The target, a dinitrogenase iron-molybdenum cofactor biosynthesis domain-containing protein: MRPTIVLLSPPQDHQRIAMRIQNAGIYTQGATSDRLDRGEYRFGVDTSEGVLRGFDKDELDEISHRFDGGFQAILLEYSGVRCIRGLLRAILQGASGLLDTNYGELVEYEEVLARFLREPLWDWRSTAAG

The starting antibody Fv: VH: QVQLQESGPGLVKPSETLSLTCTVSGFPLSRFGVHWVRQAPGKGLEWLGVILDPGFAVYNTPFTSRLTISVDTSKNQFSLKLSSVTAADTAVYYCARSVFRIIIHWGQGTLVTVSS VL: EIVLTQSPDFQSVTPKEKVTITCRASQSVGKSLHWYQQKPDQSPKLLIKHVSTLESGIPSRFSGSGSGTDFTLTINSLEAEDAATYYCQQSRRYPWTFGQGTKLEIK

Structure prediction before any mutation:
Amino acid sequence: MRPTIVLLSPPQDHQRIAMRIQNAGIYTQGATSDRLDRGEYRFGVDTSEGVLRGFDKDELDEISHRFDGGFQAILLEYSGVRCIRGLLRAILQGASGLLDTNYGELVEYEEVLARFLREPLWDWRSTAAG
Amino acid sequence: QVQLQESGPGLVKPSETLSLTCTVSGFPLSRFGVHWVRQAPGKGLEWLGVILDPGFAVYNTPFTSRLTISVDTSKNQFSLKLSSVTAADTAVYYCARSVFRIIIHWGQGTLVTVSS
Amino acid sequence: EIVLTQSPDFQSVTPKEKVTITCRASQSVGKSLHWYQQKPDQSPKLLIKHVSTLESGIPSRFSGSGSGTDFTLTINSLEAEDAATYYCQQSRRYPWTFGQGTKLEIK
């Protein structure tokens, strides 16, 4: 099973990020999820309202404390952090929201980008991510 | 509703391996944070470690050589194995679930006594 | 390892009094500091997360404050059912750590 992350954004930023994803490579719509081909890497993309139904009440409560208004979700399926790092740098610049690493962290987009620069080997799937 | 329940033998002989199971329900096993925490009688809480995916566990420093935390997602079971036990390992053992680095849900705990 | 030191270790208190418990971290934990209550023979229960946010169902007489290395749990009008041991806990860095605990008893 390929790992996933979730991008959680206010509606304005959600639309911006969704459009950046569609323009980040060869984008193909599918029946259950979309696909982005960027260089040699393939990403699964789900922008549907069903993404939030994958969170339980405790998770949604915690996320809601981090936003003043509503938020929307994009699920990205990827092969490894080193392959998704380039995509995130391309789509998150200047946008507001939280990356759910699916490894226990909610990280603001600005901090995600700053960590990639500060800690080039940062991988939320390893102990060094601490 | 999230539930965690510890189970295992209440008595373990010195030098043997303490083996516990935490059976869980009510949250997705596609992502999880399950911790083991223990409390010796009359003492405070001691964090033992966490498992975040079948190949990724983090252990408290004193336990790195003796402790293994694992998961069987098909059985909704998390396991703790602590080798070479002594009387100092007598404690109530809790499994607990974290959400975004906050431990929210706790099992009832199970007392393990290390005695001959 | 981030060491959390609570004060006091023990306090015998009268109902309706204001109680203050402190937690000092050996290095900054930002806002990754949480408080738990443990009543006799029970599992710990989350009271306050991220320094000052009350968990759902927790009475408003509980509050938390602080930042960085110095944190406070306050019970503004102690009730008999608040007799328990209180722990601070940091989730900033592995290994996660708890304070040694503060036991409150009713006089």

The site combines an acidic patch (target D56, D58, E59, E62 and D100), hydrophobic target I63 and L106, the loop around target Y103, and the target's C-terminal tail. Antibody residues are labelled heavy or light and numbered sequentially along each chain. All structures and outcomes here come from computation, and none is measured. Each candidate is compared with its parent, the best design so far.

The first candidate is heavy V99K, in CDR-H3, where the valine rests against target D58 and E59. This variant is predicted to bind far less strongly and is dropped. It yields no reliable model of the complex. Lysine would seem to suit two acidic neighbors, but there may be room only for a compact side chain.

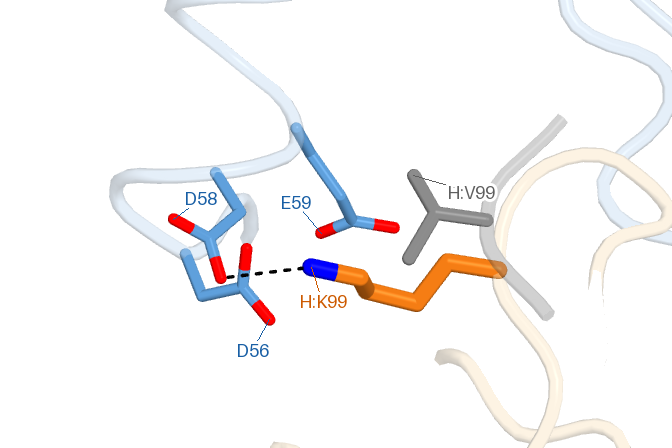
Heavy V99K near target D56, D58 and E59, with the old side chain gray, the new one orange and target residues blue. Throughout, dashed lines are the polar contacts of just the one model drawn; the description keeps to bonds found in a majority of the models.

Next come heavy R97Y and heavy F100H, both in CDR-H3. The arginine forms a salt bridge with target D56, and the phenylalanine nestles among target E59, E62, I63, D100 and L106. Relative to the parent, the pair greatly weakens the predicted association and is discarded. The antibody's placement becomes uncertain. Losing the charge pair, the hydrophobic ring or both could be responsible.

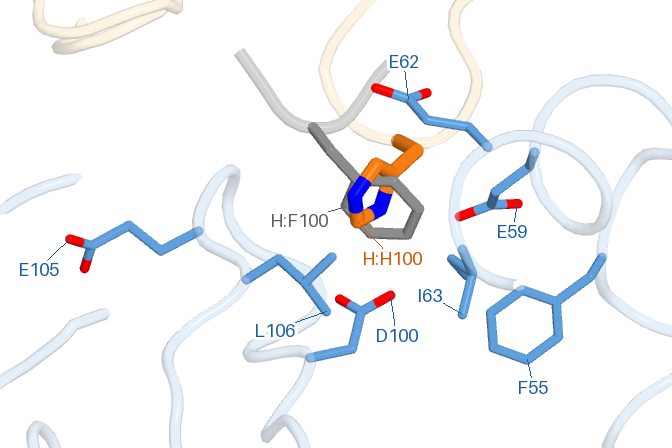
Heavy F100H among target E59, E62, I63, D100 and L106.

Heavy I102V shortens a CDR-H3 residue that only grazes target E62. Predicted binding is about on par with the parent, which stays. The valine makes no lasting contact, and despite small shifts elsewhere, the missing methyl group appears to matter little.

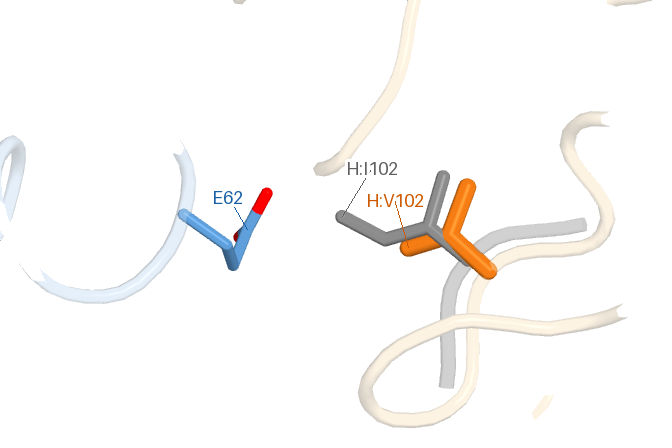
Heavy I102V beside target E62.

Heavy R31Q changes a CDR-H1 arginine that forms a salt bridge with target E59, lies against target F55 and N102, and hydrogen-bonds to target N102 and the G54 backbone. In this variant, modelled binding is much weaker, so the parent stands. No dependable pose emerges. Glutamine can hydrogen-bond, but probably lacks the charge and reach to sustain this network.

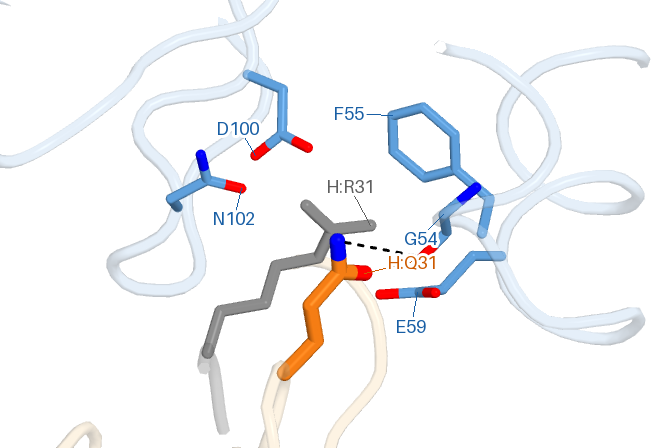
Heavy R31Q with target G54, F55, E59, D100 and N102.

Another candidate combines heavy R31T, heavy D53I and heavy F100Y. Alongside the arginine and phenylalanine already described, it changes a CDR-H2 aspartate that touches and hydrogen-bonds to target Y103. Placed in the parent, these mutations shift predicted binding unfavorably and are not kept. The threonine touches only target N102, and the isoleucine meets target Y103 without a hydrogen bond. The tyrosine preserves the ring's contacts and adds a hydrogen bond to target D100. The lost polar interactions plausibly outweigh that gain, though the effects cannot be separated.

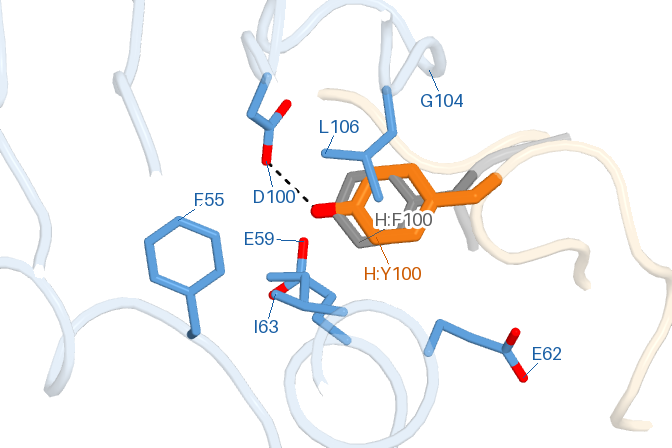
Heavy F100Y among target E59, E62, I63, D100 and L106.

Heavy V58S replaces a CDR-H2 valine that brushes target T127. The variant is computed to be about as good a binder as the parent, which is retained. Serine finds no steady partner, suggesting that this edge position contributes little here.

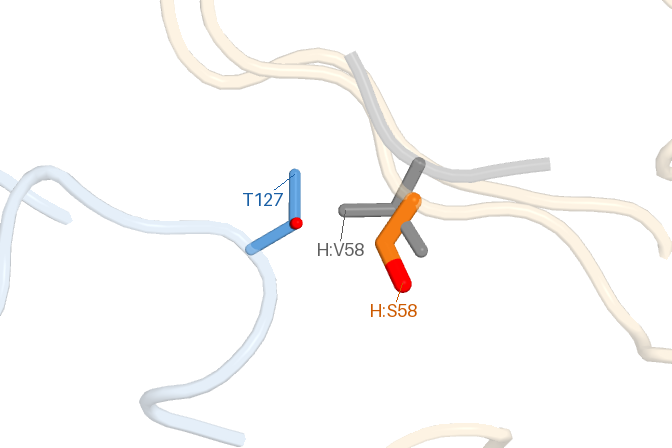
Heavy V58S beside target T127.

Heavy F56L, also in CDR-H2, replaces a ring lying against target Y103, R125, S126 and T127. The variant is predicted to bind more strongly and becomes the parent. Leucine keeps only the contact with target Y103, while heavy V99 and light K49 gain packing against target E62. A smaller hydrophobic side chain may let the rest of the interface settle more closely.

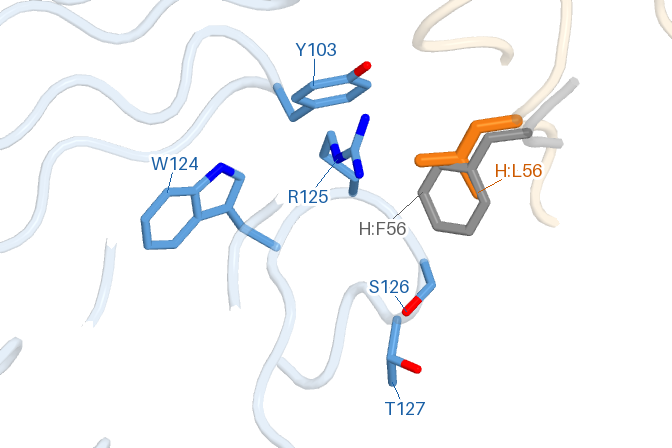
Heavy F56L with target Y103 and W124 through T127.

Heavy F100R, heavy H105T and light R93L are tried together. The phenylalanine sits by target I63 and L106, the CDR-H3 histidine hydrogen-bonds to target D58, and the CDR-L3 arginine skims target G130. Relative to the parent, the trio sharply weakens the modelled association and is rejected. Without a trustworthy pose, the cause is uncertain. One possibility is that heavy position 100 needs a hydrophobic ring despite the surrounding acids.

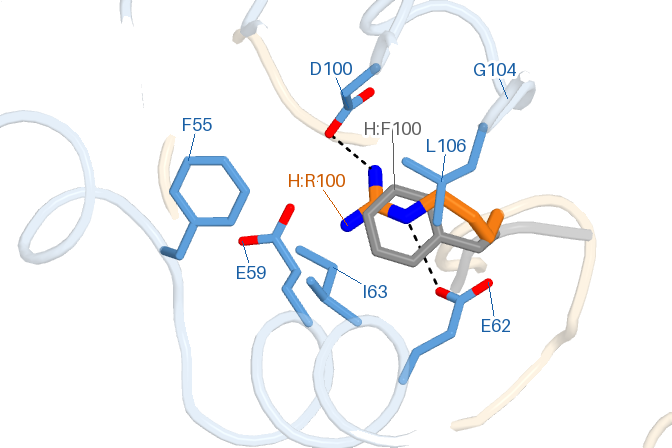
Heavy F100R among target E59, E62, I63, D100 and L106.

The next candidate carries heavy L52F, heavy R101K and light K49L. The CDR-H2 leucine now only grazes target Y103, the CDR-H3 arginine lies along target G104 and E105, and the framework lysine forms a salt bridge with target E62. Binding is expected to be far looser, and the parent stays. No convincing complex is modelled. Removing the salt bridge is a plausible cause, but so are crowding by the new ring and loss of arginine's broad tip.

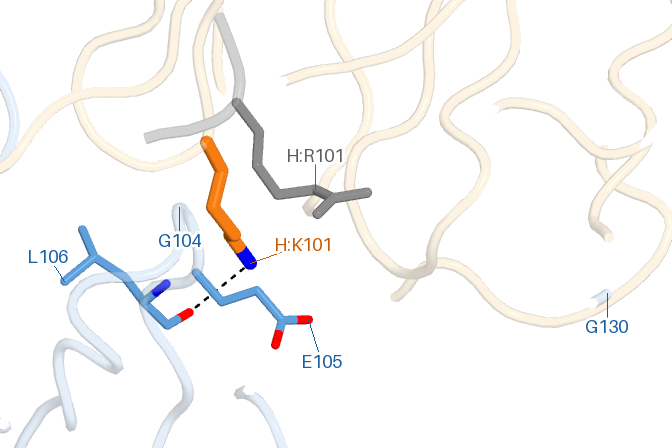
Heavy R101K with target G104, E105, L106 and G130.

Heavy R31N revisits the CDR-H1 arginine, which in this parent pairs with both target E59 and D100. In this variant, predicted binding is weaker, so arginine remains. Asparagine still touches and hydrogen-bonds to target N102, but loses the salt bridges and the contact with target F55. This again suggests a need for length and positive charge, although the contacts do not explain why glutamine costs more.

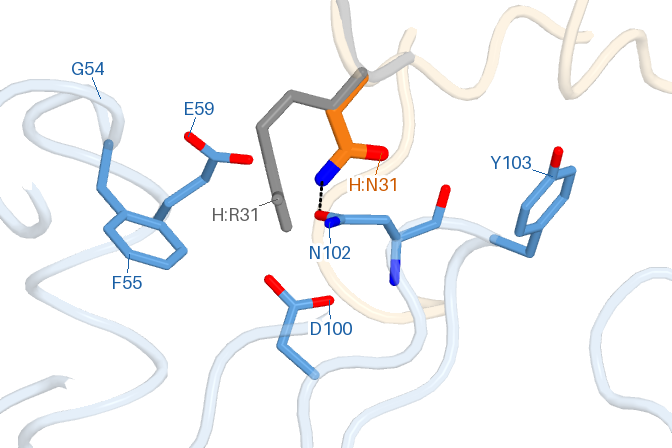
Heavy R31N with target F55, E59, D100 and N102.

Heavy P28F and heavy G33E, in CDR-H1, come with light T53I in CDR-L2. The proline touches target D56, while the other two have no steady contact. Placed in the parent, the set shifts computed binding favorably, and all three are carried forward. The phenylalanine lies against target G54, the glutamate meets target G104, and the isoleucine just reaches target H65. Larger side chains may fill space beside the two target glycines, but no single mutation can be credited.

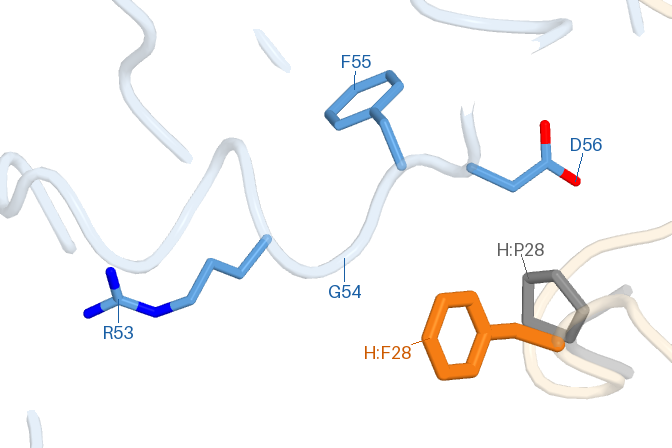
Heavy P28F with target R53, G54, F55 and D56.

Light Y94A removes a CDR-L3 ring that makes only glancing contact with target A128 and A129. The variant is predicted to be a better binder and becomes the parent. Alanine sits against target A129, and their backbones share a hydrogen bond. Heavy R101 also gains a hydrogen bond to the target T127 backbone, and heavy L52 meets target A128. Removing bulk probably lets the target's tail draw closer.

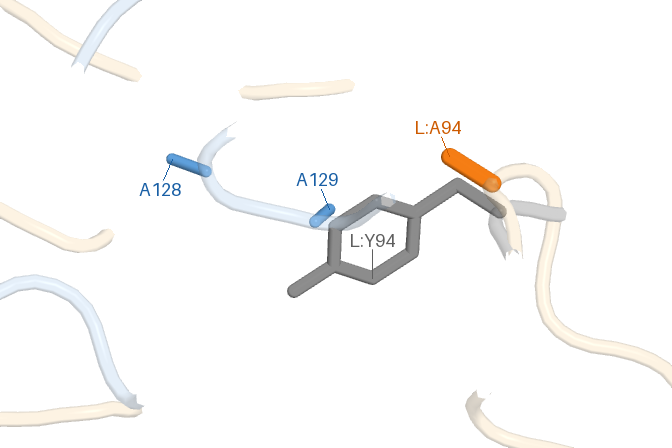
Light Y94A beside target A128 and A129.

Light R93S, light A94Y and light W96F all fall in CDR-L3. The arginine brushes target A129 and G130, while the alanine and tryptophan both hydrogen-bond to the target A129 backbone. The variant is predicted to bind about as strongly, leaving the parent in place. Serine and phenylalanine make no stable contact, tyrosine scarcely reaches target A128, and heavy R101 loses its bond to target T127. The contacts do not explain why these losses are tolerated.

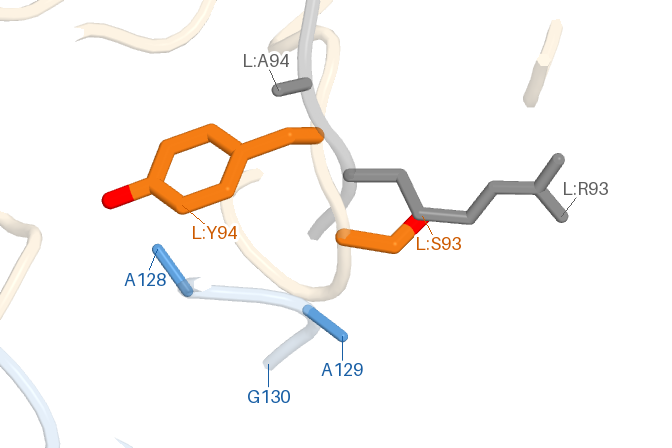
Light A94Y and light R93S with target A128, A129 and G130.

Heavy D53N and heavy G55E alter CDR-H2. The aspartate hydrogen-bonds to target Y103 and now forms a salt bridge with target R125, which the glycine grazes. Relative to the parent, the pair weakens the predicted association and is set aside. Asparagine keeps the hydrogen bond but loses the salt bridge and its packing against target Y103, while glutamate finds no steady partner. Moving the negative charge along the loop apparently fails to replace those interactions.

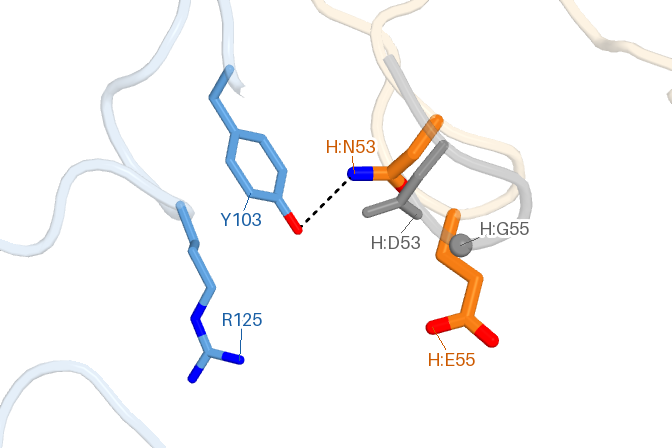
Heavy D53N and heavy G55E with target Y103 and R125.

Heavy P54L, in CDR-H2, and heavy I103L, in CDR-H3, change residues with no consistent target contact. Binding is expected to be tighter than in the parent, and both are kept. Heavy L54 reaches target M1 and P3, while heavy L103 still has no steady partner. Heavy D53 now hydrogen-bonds to target N102 and makes a backbone hydrogen bond with target Y103. The new hydrophobic contact at the target's N-terminus is a likely contributor, though neither mutation is tested alone.

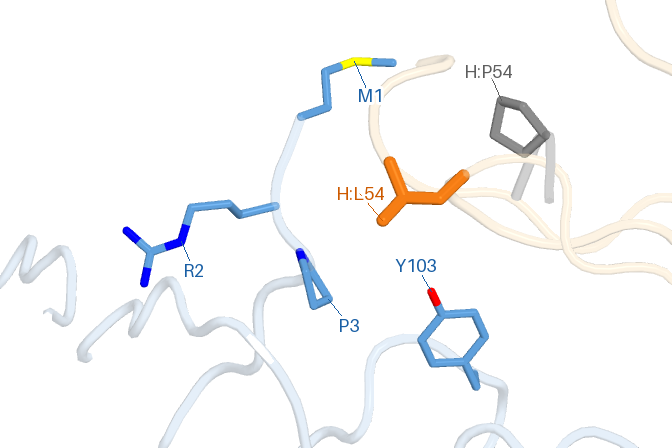
Heavy P54L with target M1, R2, P3 and Y103, the old binder laid onto the new pose.

This candidate is the best overall and is predicted to bind far better than the start. It carries heavy P28F, G33E, P54L, F56L and I103L, with light T53I and Y94A.

Its sequence: VH: QVQLQESGPGLVKPSETLSLTCTVSGFFLSRFEVHWVRQAPGKGLEWLGVILDLGLAVYNTPFTSRLTISVDTSKNQFSLKLSSVTAADTAVYYCARSVFRILIHWGQGTLVTVSS VL: EIVLTQSPDFQSVTPKEKVTITCRASQSVGKSLHWYQQKPDQSPKLLIKHVSILESGIPSRFSGSGSGTDFTLTINSLEAEDAATYYCQQSRRAPWTFGQGTKLEIK

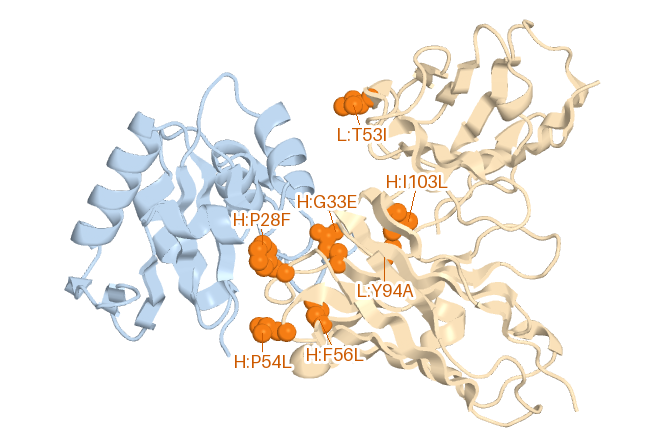
The final complex, with the target pale blue, the binder pale orange and side chains that differ from the start as orange spheres.

Against this target, the predictions favor positive charges facing the acidic patch: heavy R31 at target E59 and D100, heavy R97 at target D56 and D58, and light K49 at target E62. Among them sit compact heavy V99 and the hydrophobic ring of heavy F100, while heavy H105 hydrogen-bonds to target D58 and heavy D53 to the loop around target Y103. The evidence is most direct for heavy R31 and V99, since the others change only in combinations.

Around that core, the predictions favor adjusting size: leucine over phenylalanine at heavy 56, alanine at light 94 beside the target's tail, and, less certainly, larger hydrophobic side chains at heavy 28 and 54. They argue against trading the core's salt bridges for neutral side chains, and against putting a long cation at heavy 99, or probably heavy 100, merely because acids lie nearby.